Designing a minibinder against Corallococcus Protein oar

The binder covers a patch of strands and adjoining loops on Protein oar from Corallococcus, a surface where valines and a phenylalanine lie among acidic and small polar side chains. The binder is a 63-residue miniprotein with three helices.

Target sequence: MRFLFHALPLLGVLLASAPTSARSDSAIFGTVIDVVTRKPMGDVVISLTSPSLQKNEEVTTTDAQGNFRIGHLPPGQYTLRVEFVAYRMYQREDLQLREGRSLRARVELAPEPDQSLIEFIGH

Starting binder: DLEFYINLIREAKPGAAINTIVYVLRKIAEAIEEGRAEEISEEELEELIELIEEVLEEEARQQ

Predicted complex (target, then binder):
């Protein structure tokens, strides 16, 4: 019976180690809204680039509630690029993804001014 | 690798198809501006153009 109490610290260490061994499941996730209307934006192109990625880039799109998730990311520095037709491109280059951690991004997209119409008409 | 971007368009949800095409075209333009035009295969570019035409025709039928 006394040797069972010495095994409890070892069992506790094993349990703590098991959760941290899932470090390869780190993710970058978040939401995209229109900054003017405050409404969620679906079908928005989300791109992550990093030297840590085998293909250099991971791409997804937002769902109807403006949510996105890219999982199974190695640790490293990431550039998040967010694009939607007729909206200003959003980009952040300073995302540090640590092993075993995830990052949440809250992206607000602004409509692009119609500069081609202005150049076409007003020149 | 252009095959990556071709697959992005093929696998895009119908609602995201146009946004995905515009994104891919912008990435190709950036590669050309950065002096990486030789990374673009002529055969893959023809495949991409054919795919874009098919997707745009499909979108036009669904208005």
């Amino acid at each position: 019976m006394r040797f069972l109490f010495h095994a409890l610290p070892l069992l506790g260490v094993l349990l703590a180690s098991a959760p941290t061994s899932a470090r390869s499941d780190s993710a970058i996730f978040g939401t995209v809204i229109d900054v003017v209307t405050r409404k969620p934006m679906g079908d928005v192109v989300i791109s992550l680039t990093s030297p840590s990625l085998q293909k250099n880039e991971e791409v997804t799109t937002t769902d109807a509630q403006g949510n996105f998730r890219i999982g199974h990311l190695p640790p490293g520095q990431y550039t998040l690029r967010v694009e939607f037709v007729a909206y200003r491109m959003y980009q952040r280059e300073d995302l540090q993804l640590r092993e075993g951690r995830s990052l949440r991004a809250r992206v607000e997209l602004a409509p692009e001014p119609d500069q081609s119409l202005i150049e076409f008409i007003g020149h | 690798d252009l095959e990556f971007y071709i697959n992005l368009i093929r696998e895009a949800k119908p609602g995201a198809a146009i946004n995905t095409i515009v994104y891919v075209l912008r990435k190709i333009a950036e590669a050309i501006e950065e002096g990486r035009a030789e990374e673009i295969s002529e055969e893959e570019l023809e495949e991409l153009i054919e795919l874009i035409e098919e997707v745009l025709e499909e979108e036009a039928r669904q208005q």

All structures and outcomes here come from computed predictions, not from measurements of binding. Each design is made from the best design so far and compared with it, and its substitutions are carried forward only where stated.

What happens with Y to A at position 23? This tyrosine, in the binder's second helix, rests against the target's V45, S47 and E83 and hydrogen bonds to S47 and E57.

Result: The design ranks far worse than the start, and the binder can no longer be placed reliably on the target. Alanine has neither ring nor hydroxyl, so it probably gives up nonpolar packing and polar anchoring at once.

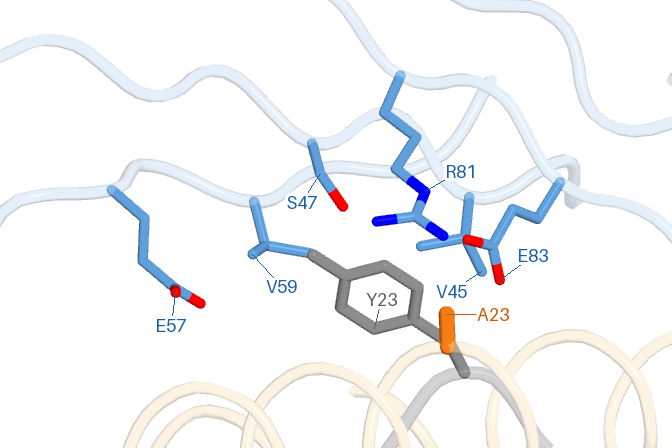
Y to A at position 23, with the old side chain gray, the new one orange, and target residues including V45, S47, E57 and E83 blue. Only one of the repeated predictions is pictured each time, with dashes for its possible hydrogen bonds; a bond that most other predictions lack is treated as absent in the text.

How does E to F at position 30 fare? Farther along the second helix, this glutamate forms a salt bridge with the target's R81.

Result: The design is inferior by the score. F30 finds no lasting partner, although the binder's Y5, Y23 and K27 gain contacts with the target's E57. These apparently do not make up for the lost charge pair.

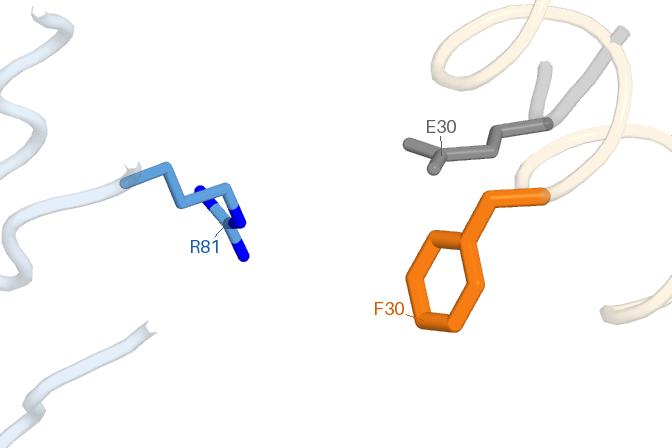
E to F at position 30, with the target's R81.

What about N to I at position 19? This second-helix asparagine hydrogen bonds to the target's backbone at D43 and V85 and lies against its F84.

Result: The substitution is predicted to be strongly deleterious, leaving the binding arrangement uncertain. An isoleucine side chain cannot form hydrogen bonds, which suggests that the amide helps hold the binder in position.

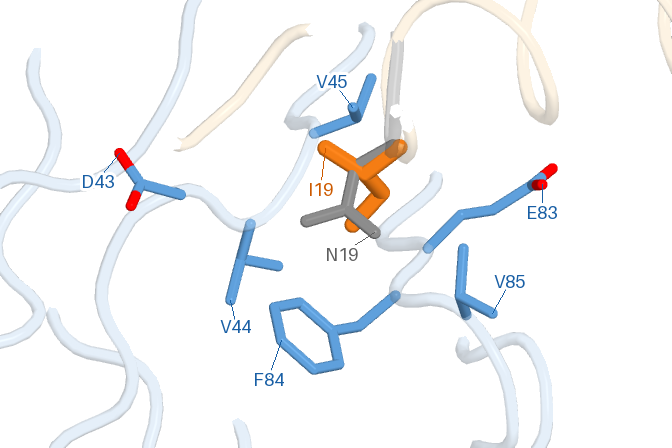
N to I at position 19, overlaid on the earlier design's pose, with target residues including D43, F84 and V85.

Does E to K at position 54 make a difference? It reverses the charge of a third-helix residue that has no consistent contact with the target.

Result: The substitution is predicted to be neutral and is not kept. The lysine does not engage the target either, so the charge probably lies too far away to matter.

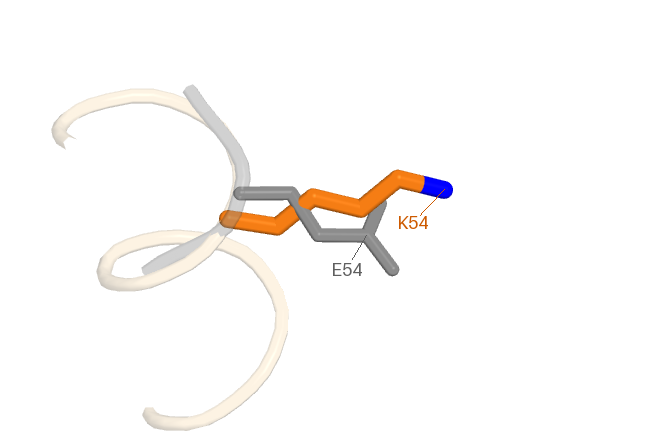
E to K at position 54, with no target residue near enough to show.

What follows from pairing N to V at position 19 with E to M at position 30? The asparagine bonds to the target's backbone at D43 and V85, and the glutamate pairs with its R81.

Result: The design ranks far worse, and no dependable complex emerges. Both new side chains are nonpolar and cannot reproduce those interactions, but their shares of the loss cannot be separated.

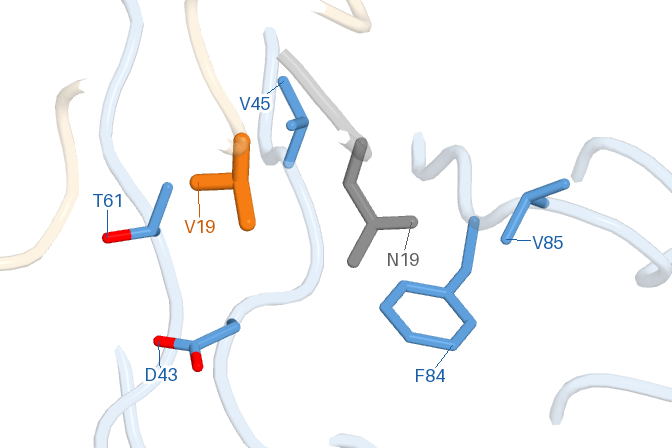
N to V at position 19, with target residues including D43, F84 and V85.

How does the binder respond to G to Y at position 15? This glycine, early in the second helix, only grazes the target's D43.

Result: The design is far inferior by the score and has no well-defined position on the target. A plausible reason is lack of room for a ring, since a glycine with few contacts can still mark a close approach between two proteins.

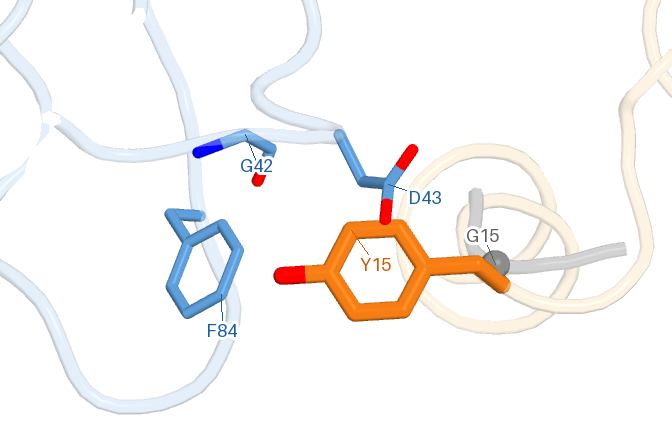
G to Y at position 15, overlaid on the earlier design's pose, with the target's G42, D43 and F84.

What does N to P at position 19 do? The residue replaced is again the asparagine that touches the target's F84 and bonds to the backbone of its D43 and V85.

Result: It is predicted to be strongly deleterious, with no trustworthy placement of the binder. Proline lacks the side-chain amide and may also distort the helix, because its backbone nitrogen cannot donate a hydrogen bond.

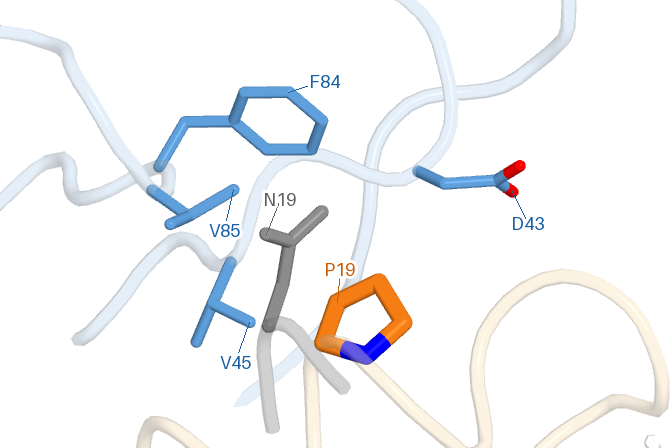
N to P at position 19, with the target's D43, V45, F84 and V85.

What if Y to N at position 5 accompanies N to W at position 19? The binder's Y5, in the first helix, hydrogen bonds to the target's E57, while N19 bonds to the target's backbone.

Result: The pair ranks far worse, and how the binder would sit is unclear. Bulky tryptophan is probably a poor stand-in for a small amide, though losing the tyrosine may also contribute.

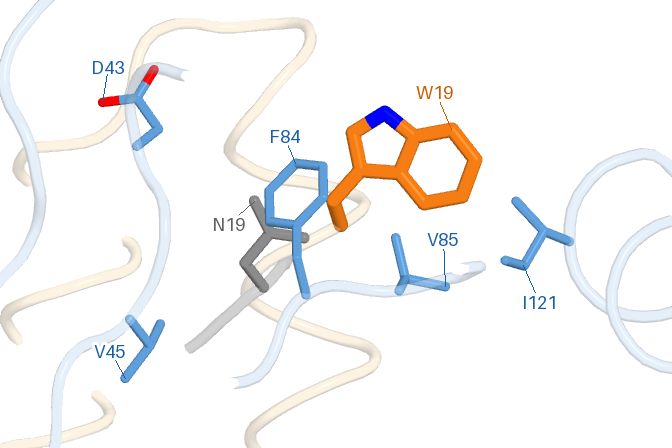
N to W at position 19, with target residues including D43, F84, V85 and I121.

What is the effect of T to L at position 20? This second-helix threonine makes only glancing contact with the target's V45.

Result: The design ranks better and becomes the best design so far, so L20 is carried forward. The leucine settles against the target's V45 and T61, and the binder's Y5 gains packing against the target's E57. A longer, nonpolar side chain probably fills space that threonine leaves open, and leucine also suits a helix well.

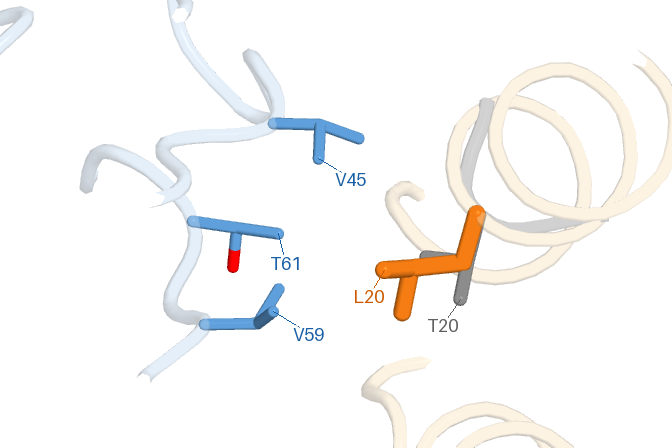
T to L at position 20, with the target's V45, V59 and T61.

How do Y to F at position 5 and E to W at position 30 fare together? The tyrosine leans on and hydrogen bonds to the target's E57, and the glutamate pairs with its R81.

Result: The combination is inferior by the score. F5 lies against the target's V59 instead, and W30 makes no stable contact. The binder's K27 gains a salt bridge to the target's E57, and both R26 and K27 lose their closeness to the like-charged target R81. Removing the original polar interactions seems to outweigh this, although neither substitution can be blamed alone.

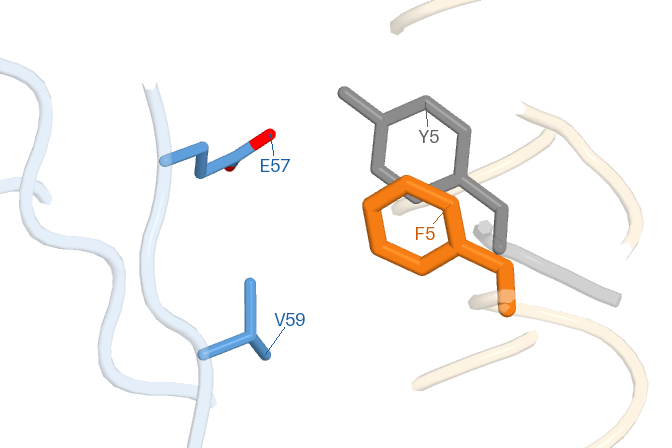
Y to F at position 5, with the target's E57 and V59.

What comes of V to Y at position 22 with Y to L at position 23? In the second helix, the valine touches the target's V85, while the tyrosine covers its V45 and E83 and bonds to its S47 and E57.

Result: The design ranks worse. Y22 reaches the target's F84 and V85, and L23 still meets V45 and E83, but position 23 loses its hydrogen bonds and the binder's L20 leaves the target's T61. Taken with the earlier alanine, this suggests that tyrosine offers both useful bulk and a useful hydroxyl, though the effect of Y22 is not isolated.

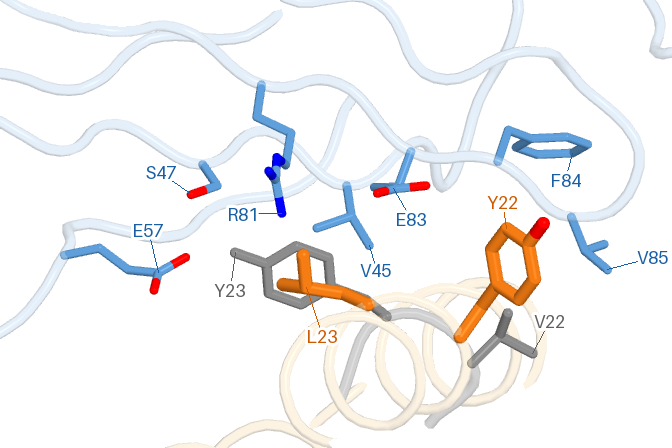
V to Y at position 22 and Y to L at position 23, with target residues including V45, S47, E57, F84 and V85.

And N to Q at position 19? In the best design so far, the asparagine bonds to the backbone of the target's D43 and touches its F84.

Result: The substitution is predicted to be beneficial, and Q19 is kept. It hydrogen bonds to the backbone of the target's V85 and fits against D43, F84 and V85. The binder's Y23 gains packing with the target's E57, and K27 trades its proximity to the target's R81 for a salt bridge with E57. Glutamine retains the amide that every earlier replacement lacks, and its extra methylene probably improves the fit.

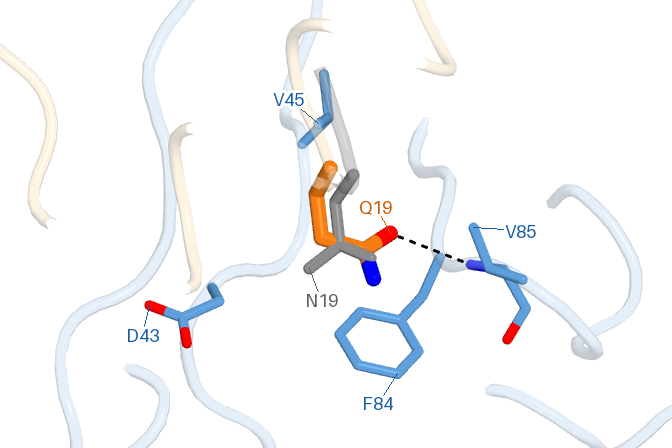
N to Q at position 19, with the target's D43, V45, F84 and V85.

Where do F to Y at position 4 and K to R at position 13 lead? The first-helix phenylalanine rests on the target's V59, while the lysine, in the loop after that helix, has no regular partner.

Result: The design is superior by the score, and both substitutions are carried forward. Y4 contacts the target's K55 and V59 and hydrogen bonds to the V59 backbone. R13 forms a salt bridge with the target's D43, bonds to the backbone of T62 and lies against D63. The added hydroxyl and the branched, positive arginine tip both seem suited to these partners, but either or both could account for the gain.

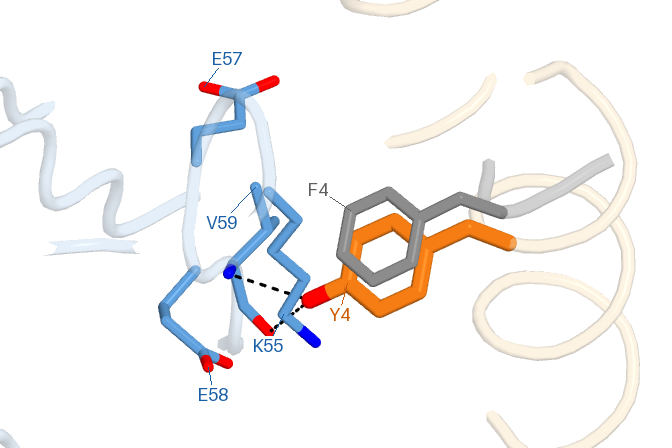
F to Y at position 4, with the target's K55, E57, E58 and V59.

What happens when Y to F at position 4 joins Q to P at position 19? Both existing residues bond to the target's backbone, the tyrosine at V59 and the glutamine at V85.

Result: This design ranks far worse. Both bonds vanish, leaving F4 touching only the target's V59 and P19 only its D43, and the binder's A16 loses its hold on D43. Proline is the likelier main cause, given its earlier effect alone.

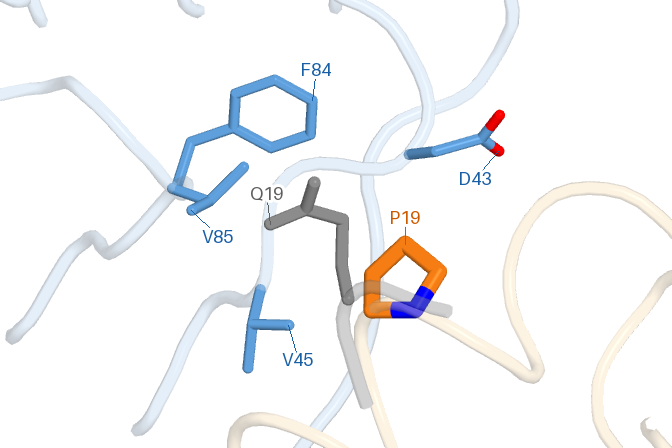
Q to P at position 19, with the target's D43, V45, F84 and V85.

How does K to Q at position 27 compare? This second-helix lysine now forms a salt bridge with the target's E57.

Result: The design ranks about the same, and K27 stays. The glutamine loses the bridge and merely brushes the target's R81. That bridge therefore appears to add little, a reminder that a visible contact can be dispensable.

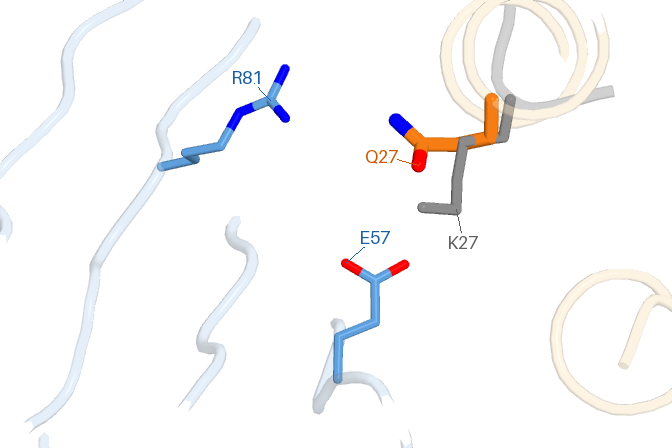
K to Q at position 27, with the target's E57 and R81.

What about G to Y at position 15 together with Q to F at position 19? The glycine just reaches the target's D43, and the glutamine nestles among its D43, F84 and V85, bonding to the V85 backbone.

Result: The pair is predicted to be strongly deleterious. Both rings meet the target's D43, and F19 also meets F84, but the backbone bond is gone. The binder's A16, V22 and Y23 lose contacts too, suggesting that one or both rings push the helix out of place.

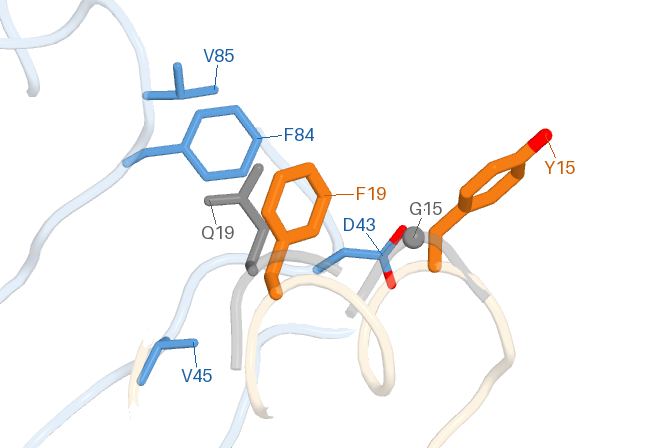
G to Y at position 15 and Q to F at position 19, with the target's D43, V45, F84 and V85.

What does A to S at position 16 bring? This second-helix alanine sits against the target's D43 and T61, and its backbone hydrogen bonds to D43.

Result: The substitution is predicted to be neutral, so A16 remains. Serine preserves those contacts and adds hydrogen bonds to D43 and T61. The contacts alone do not explain the tie, but the cost of taking a hydroxyl out of water may cancel the gain.

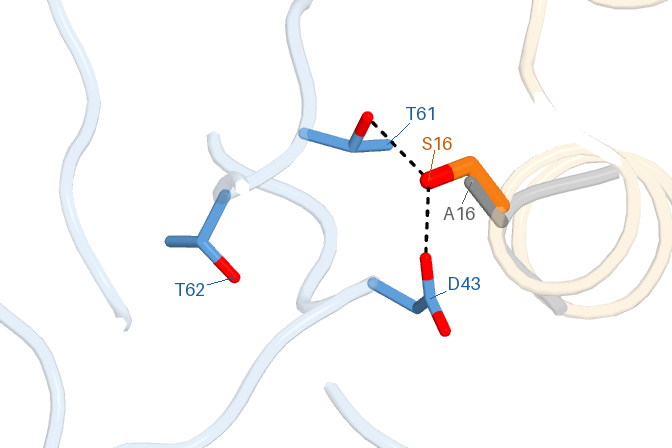
A to S at position 16, with the target's D43, T61 and T62.

The best design overall ranks far better than the start. It carries F to Y at position 4, K to R at position 13, N to Q at position 19 and T to L at position 20, and its interface is predicted with confidence.

Final binder: DLEYYINLIREARPGAAIQLIVYVLRKIAEAIEEGRAEEISEEELEELIELIEEVLEEEARQQ

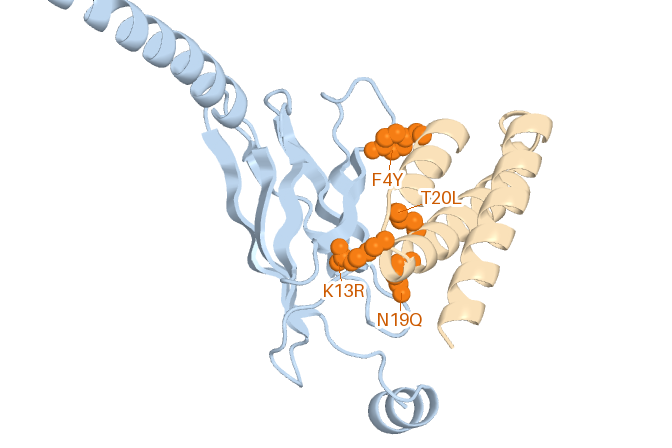
The final complex, with the target pale blue, the binder pale orange and the side chains that differ from the start as orange spheres.

Against this target, the predictions favor a binder that covers the exposed valines while hydrogen bonding to the backbone and polar groups around them. The second helix carries most of the interface. It does best with an amide at position 19, preferably glutamine, a nonpolar leucine at 20 over the target's V45 and T61, and a tyrosine at 23 that reaches the target's S47 and E57. In the model, the binder's L8 and V22 cover the target's V59 and V85, while its Y5 and R26 engage the target's E57 and E83. Tyrosine at 4 and arginine at 13 are favored as a pair.

The predictions tolerate alanine or serine at 16, lysine or glutamine at 27, and either charge at 54. They favor keeping glutamate at 30 over an aromatic residue, although its salt bridge is not among the final contacts. Above all, they argue against a bulky ring in place of glycine 15, trimming tyrosine 23 to alanine, and proline or a hydrophobic side chain at position 19.